The target is a DUF1799 domain-containing protein from Rhodobacterales, or possibly one domain of it: MALEEADRSFGLWAENLPALEAFFAVSNQWRVSPVFGGPPLWLGLDYAACRAAWDSAGIVITPELWAGFQTVEAAAKDALNSR

The starting binder is an antibody Fv: VH: QVQLVQSGAEVKKPGSSVKVSCKASGGTSTDYFIHWVRQAPGQGLEWMGIISIKYGSTYYNQRFKGRVTITADESTSTAYMELSSLRSEDTAVYYCARSPSRSIFSPRFDVWGQGTLVTVSS VL: DIVMTQTPLSLSVTPGQPASISCRSSQSLLNIFGKQALHWYLQKPGQSPQLLIYEASNRFSGVPDRFSGSGSGTDFTLKISRVEAEDVGVYYCMQSRHLLPTFGQGTKLEIK

The site is largely helical and rich in nonpolar side chains. VH covers target Phe10, Trp13, Ala14 and Leu17, VL reaches Ser27, Trp30 and Leu80, and both meet Glu21 and Phe24. Binder residues are marked VH or VL and numbered sequentially along each chain. All structures and outcomes here are computed rather than measured, so real binding may differ.

Should I expect VH Ile50Val + Ser57Leu + Ser106Phe to leave binding intact, or change it?

Expect a large change for the worse. In CDR-H2, VH Ile50 rests against target Leu17, while VH Ser57 hydrogen-bonds to the backbone of Glu15 and Leu17. VH Ser106 in CDR-H3 has no steady partner. Shortening the isoleucine and removing the Ser57 hydroxyl could loosen this patch, but the variant cannot be placed reliably, and no single mutation can be blamed.

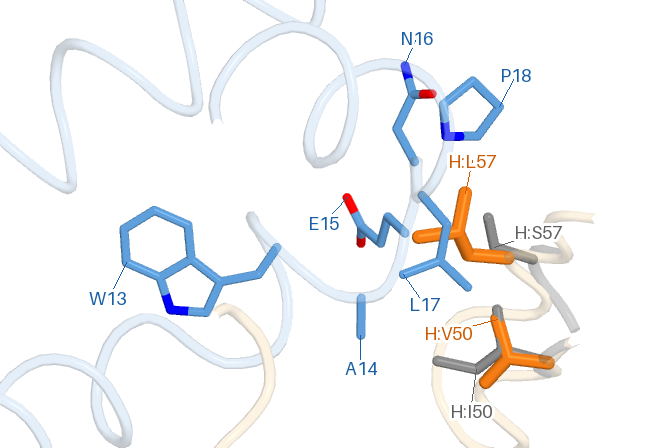
VH Ser57Leu and Ile50Val are overlaid on the earlier pose near target Glu15 and Leu17, with old side chains gray, new ones orange and target residues blue. Each close-up shows one of several predicted models, with close polar atoms joined by dashes; some don't hold up in repeat predictions, and the text doesn't count them.

Is it true that VH Thr58Trp + VH Ser101Asn + VL Leu99Tyr would leave binding unaffected?

No, predicted binding drops sharply. VL Leu99 in CDR-L3 sits among target Leu17, Glu21 and Phe24. VH Thr58 only grazes Leu17 and Pro18, and VH Ser101 touches Phe10. Tyrosine may be too bulky for the leucine's space, though the new contacts are too uncertain to tell.

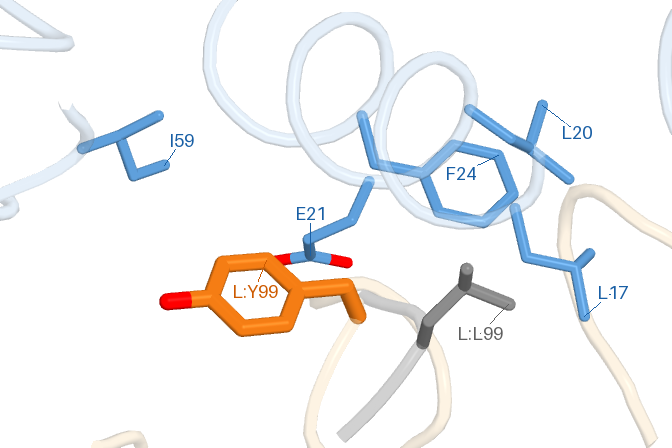
VL Leu99Tyr is overlaid on the earlier pose beside target Leu17, Glu21 and Phe24.

Does VH Ile50Met + Ile51Phe + Thr58Met help or hurt?

It hurts badly in the prediction. Of these CDR-H2 residues, only VH Ile50 presses firmly on the target, at Leu17, and VH Ile51 makes no lasting contact. No dependable binding arrangement emerges afterward, perhaps because the larger side chains distort the loop.

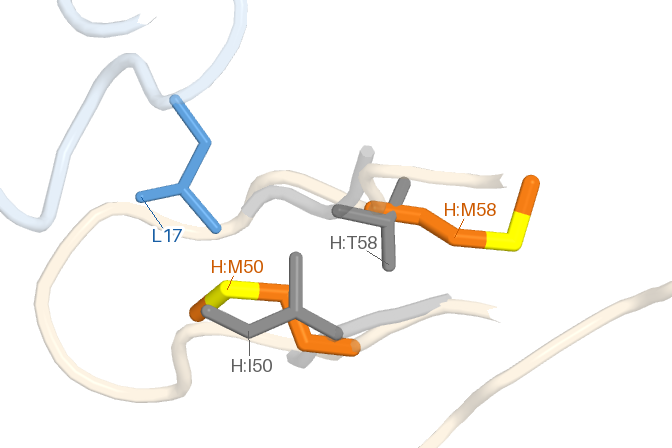
VH Thr58Met and Ile50Met are superimposed on the earlier pose next to target Leu17.

Should I expect VL Ile32Val to preserve binding, or change it?

Expect it to become much weaker. VL Ile32 in CDR-L1 nestles against target Phe23, Ser27, Trp30 and Leu80. Valine is just one carbon smaller, yet the complex loses its clear geometry. Thinner hydrophobic packing may be more than this particular design tolerates.

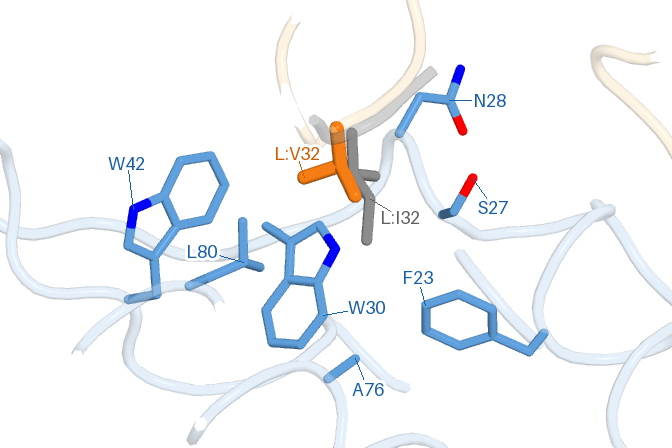
VL Ile32Val appears with target Phe23, Ser27, Trp30 and Leu80.

Is it true that VH Ser52Arg + Tyr55Lys + Tyr59Leu would make no difference?

No, modelled binding falls. In CDR-H2, VH Tyr55 lies across target Phe10, Gly11, Ala14 and Glu15, VH Tyr59 meets Glu21, and VH Ser52 brushes Ala14 and Leu17. The variant's placement is uncertain. Glycine and alanine leave a shallow surface that plausibly suits a flat ring better than long, charged side chains.

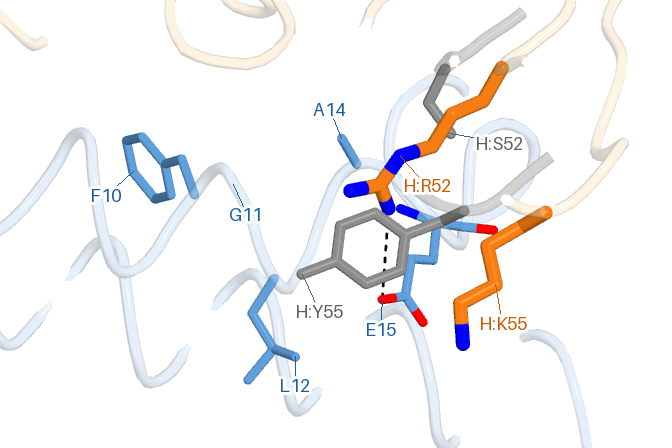
VH Tyr55Lys and Ser52Arg are shown with target Phe10, Gly11, Ala14 and Glu15.

Does VL His98Arg help or hurt?

It helps predicted binding greatly. In CDR-L3, VL His98 only skims target Glu21, Phe24 and Ala25. Arginine settles against all three and forms a salt bridge with Glu21. Its longer reach and dependable positive charge probably explain the gain. This variant replaces the starting sequence as the working design.

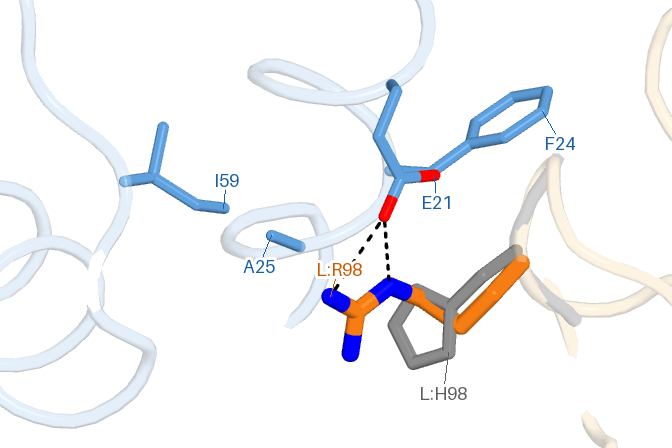
VL His98Arg is shown beside target Glu21, Phe24 and Ala25.

Should I expect VH Phe33Tyr + VH Tyr59Asn + VL Tyr54Phe to leave binding intact, or alter it?

Expect a steep decline. In the working design, VH Phe33 of CDR-H1 covers target Ala14 and Leu17, and VH Tyr59 leans on Pro18 and Glu21. The framework residue VL Tyr54 has no steady contact. Adding a hydroxyl at a nonpolar patch and removing a ring nearby could both be costly, but the variant offers no trustworthy geometry to check.

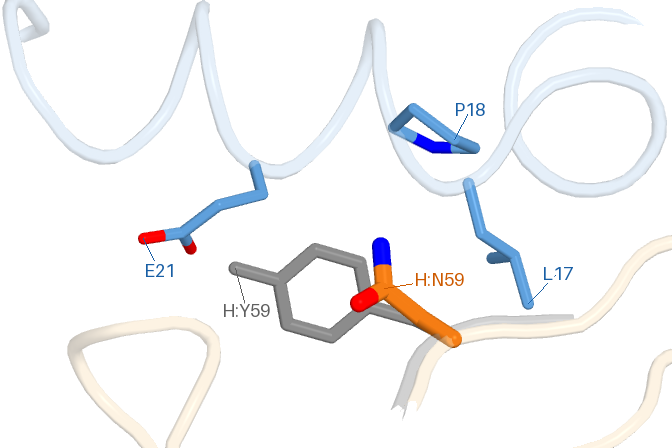
VH Tyr59Asn is overlaid on the earlier pose near target Leu17, Pro18 and Glu21.

Is it true that VL Arg98Trp would leave binding unaffected?

No, computed binding is far weaker, and the antibody finds no convincing position. Tryptophan offers ample surface but cannot replace the salt bridge to target Glu21. With histidine also faring poorly, this suggests that charge and flexible reach matter more here than bulk.

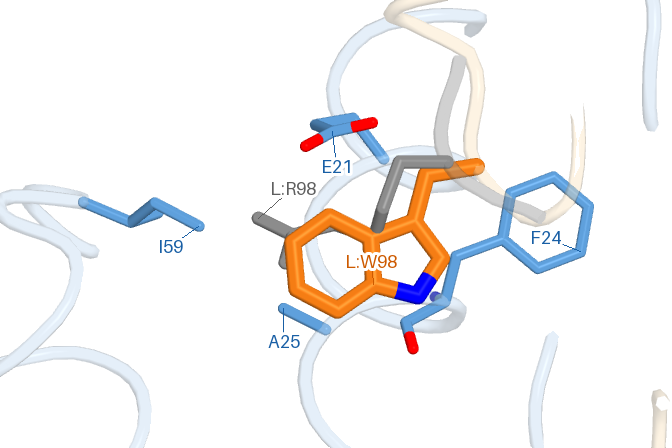
VL Arg98Trp appears with target Glu21, Phe24 and Ala25.

Does VH Ser101Glu + VL Ile32Val + VL Pro101His help or hurt?

It helps, by prediction, and all three mutations enter the working design. VL Val32 keeps target Trp30 and Leu80 while exchanging Ser27 for Trp42, a more hydrophobic partner. VH Glu101 in CDR-H3 touches Phe10 as serine does, and VL position 101 in CDR-L3 has no steady contact either way. The same valine is harmful alone in the starting design, so its effect seems to depend on context, perhaps on VL Arg98 or VL His101.

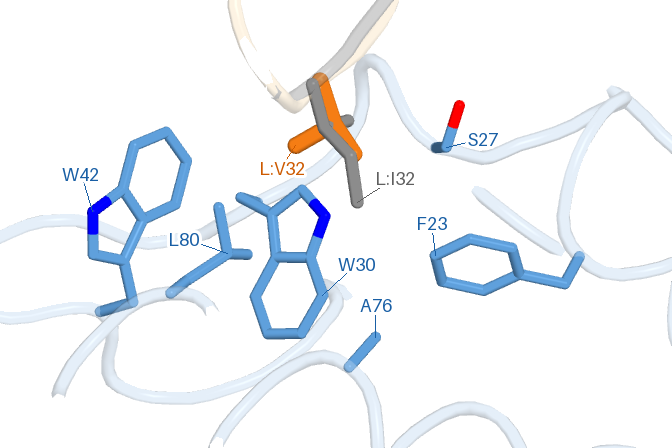
VL Ile32Val is shown among target Ser27, Trp30, Trp42 and Leu80.

Should I expect the reversal VH Glu101Ser to leave binding intact, or change it?

Expect it to stay essentially intact. Both side chains lie against target Phe10, so the charge appears unnecessary. The previous step's gain probably comes from the VL mutations, whose shares remain unresolved. The working design keeps glutamate.

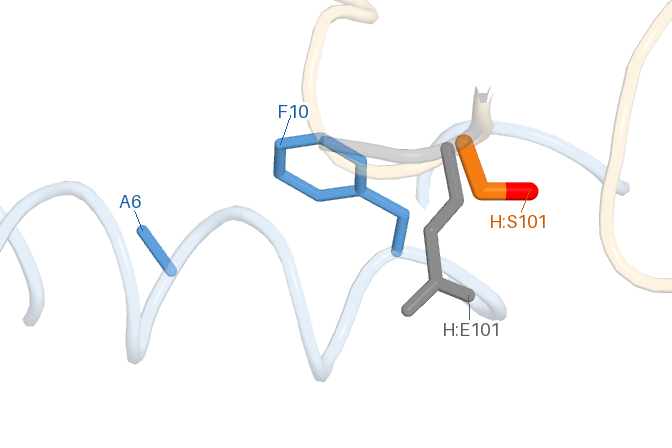
VH Glu101Ser is shown near target Ala6 and Phe10.

Is it true that VL Phe33His would leave binding as it is?

No, predicted binding falls steeply. VL Phe33 in CDR-L1 contacts target Ala2, Ala79 and Leu80, and its backbone hydrogen-bonds to Arg83. With histidine, the complex is poorly defined. The backbone group remains available, so the likelier problem is a smaller, more polar ring facing nonpolar neighbours.

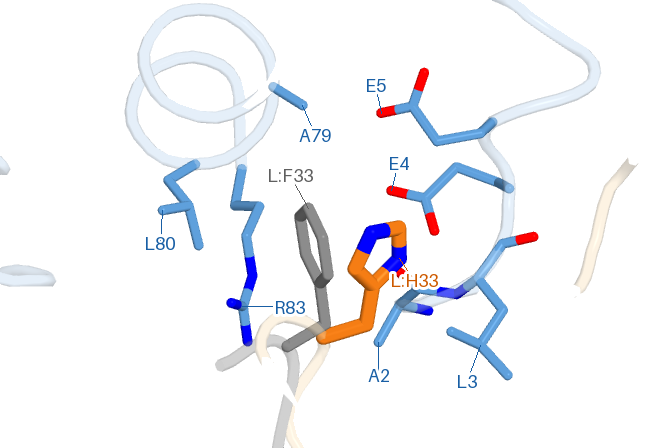
VL Phe33His is overlaid on the earlier pose with target Ala2, Ala79, Leu80 and Arg83.

Does VH Tyr32Val + Phe105Met + Ser106Arg help or hurt?

It hurts modelled binding severely. In CDR-H3, VH Phe105 fits among target Leu3, Trp13, Phe23 and Phe24, and methionine keeps all but Leu3. VH Arg106 gains a salt bridge to Glu4, while VH position 32 still just grazes Phe10. Elsewhere, VL Val32 loses Trp30 and VL Phe33 loses Leu80. The new charge pair apparently cannot repay the hydrophobic packing lost across both chains.

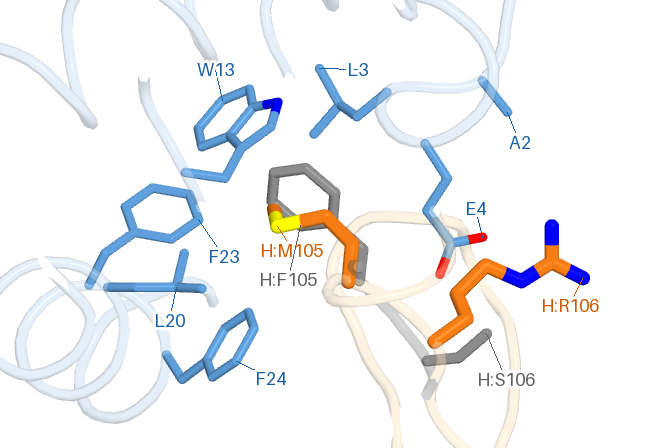
VH Phe105Met and Ser106Arg appear with target Leu3, Glu4, Trp13, Phe23 and Phe24.

Should I expect VH Ile104Val to preserve binding, or change it?

Expect about the same binding. This CDR-H3 residue keeps target Trp13 but lets go of Leu20, and VL Glu55 ends up near the like-charged target Glu4. Neither shift seems to matter much, suggesting that the Leu20 contact is dispensable. The working design retains isoleucine.

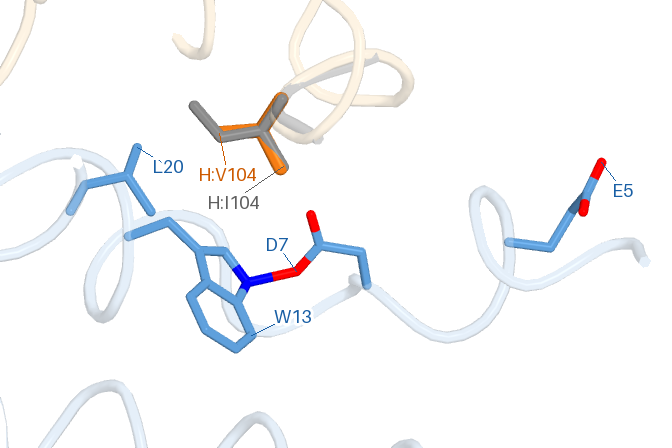
VH Ile104Val is shown with target Trp13 and Leu20.

Is it true that VH Ser57Arg would leave binding unaffected?

No, binding is predicted to drop. Arginine still touches target Glu15 and Leu17, but hydrogen-bonds to the backbone of Glu15 instead of Leu17. VH Ile50 loses Leu17, while VH Tyr59 gains it and VL Val32 gains Phe23. These mixed changes do not clearly explain the result, though compact serine may seat the loop better.

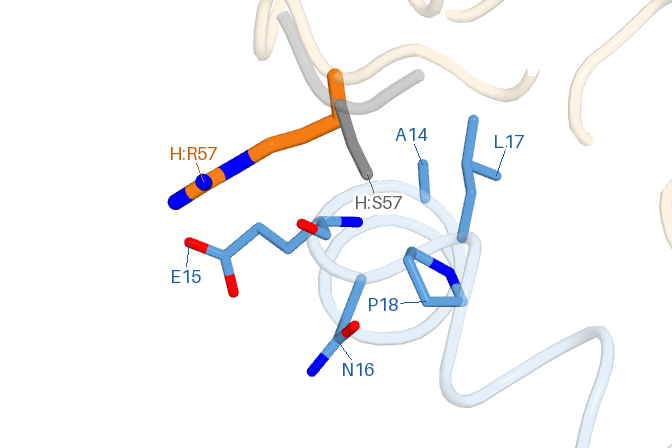
VH Ser57Arg is shown beside target Glu15, Asn16 and Leu17.

Does VH Tyr55Met + VH Ile104Met + VL Arg98Ile help or hurt?

It hurts heavily in the prediction. The step removes the ring over target Gly11 and Ala14, alters the side chain facing Trp13, and takes away the charge paired with Glu21. No reliable complex results. Losing the salt bridge fits the other results at VL position 98, but any of the three mutations may contribute.

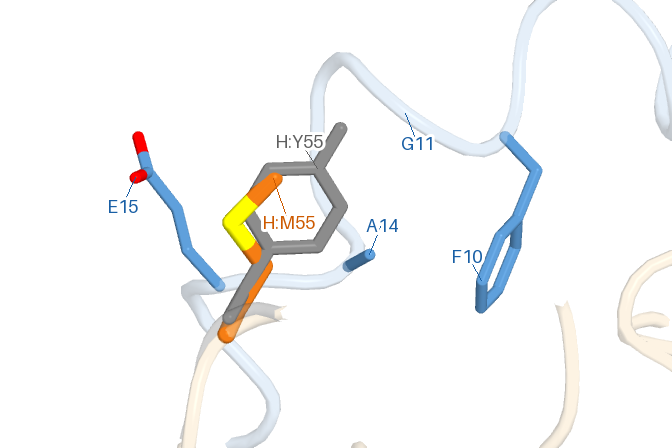
VH Tyr55Met appears with target Phe10, Gly11, Ala14 and Glu15.

Which design comes out best overall?

It carries VH Ser101Glu + VL Ile32Val + VL His98Arg + VL Pro101His. Its predicted binding is far better than that of the start, although the modelled interface is only moderately certain.

Its sequence is: VH: QVQLVQSGAEVKKPGSSVKVSCKASGGTSTDYFIHWVRQAPGQGLEWMGIISIKYGSTYYNQRFKGRVTITADESTSTAYMELSSLRSEDTAVYYCARSPERSIFSPRFDVWGQGTLVTVSS VL: DIVMTQTPLSLSVTPGQPASISCRSSQSLLNVFGKQALHWYLQKPGQSPQLLIYEASNRFSGVPDRFSGSGSGTDFTLKISRVEAEDVGVYYCMQSRRLLHTFGQGTKLEIK

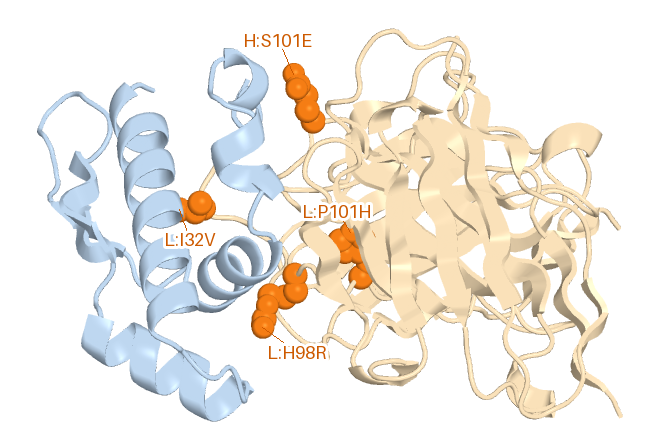
The whole final complex is shown with the target pale blue, the binder pale orange and the side chains that differ from the start as orange spheres.

What does this target want from a binder?

The predictions most clearly favor arginine at VL 98, paired with target Glu21, and a nonpolar ring at VL 33 against Ala79 and Leu80. They prefer small serine at VH 57, beside the Leu17 backbone. Less directly, combined mutations support keeping the aromatic VH Phe33, Tyr55, Tyr59 and Phe105, along with VH Ile50 and VL Leu99 around target Leu17. VL Arg97 hydrogen-bonds to target Ser27 and the Phe24 backbone, but its importance is untested.

The predictions accept serine or glutamate at VH 101 and isoleucine or valine at VH 104, whereas valine at VL 32 depends on its company. They disfavor making the hydrophobic contacts more polar, crowding CDR-H2 with larger side chains, giving up the Glu21 salt bridge, and trading aromatic packing for a new charge pair elsewhere.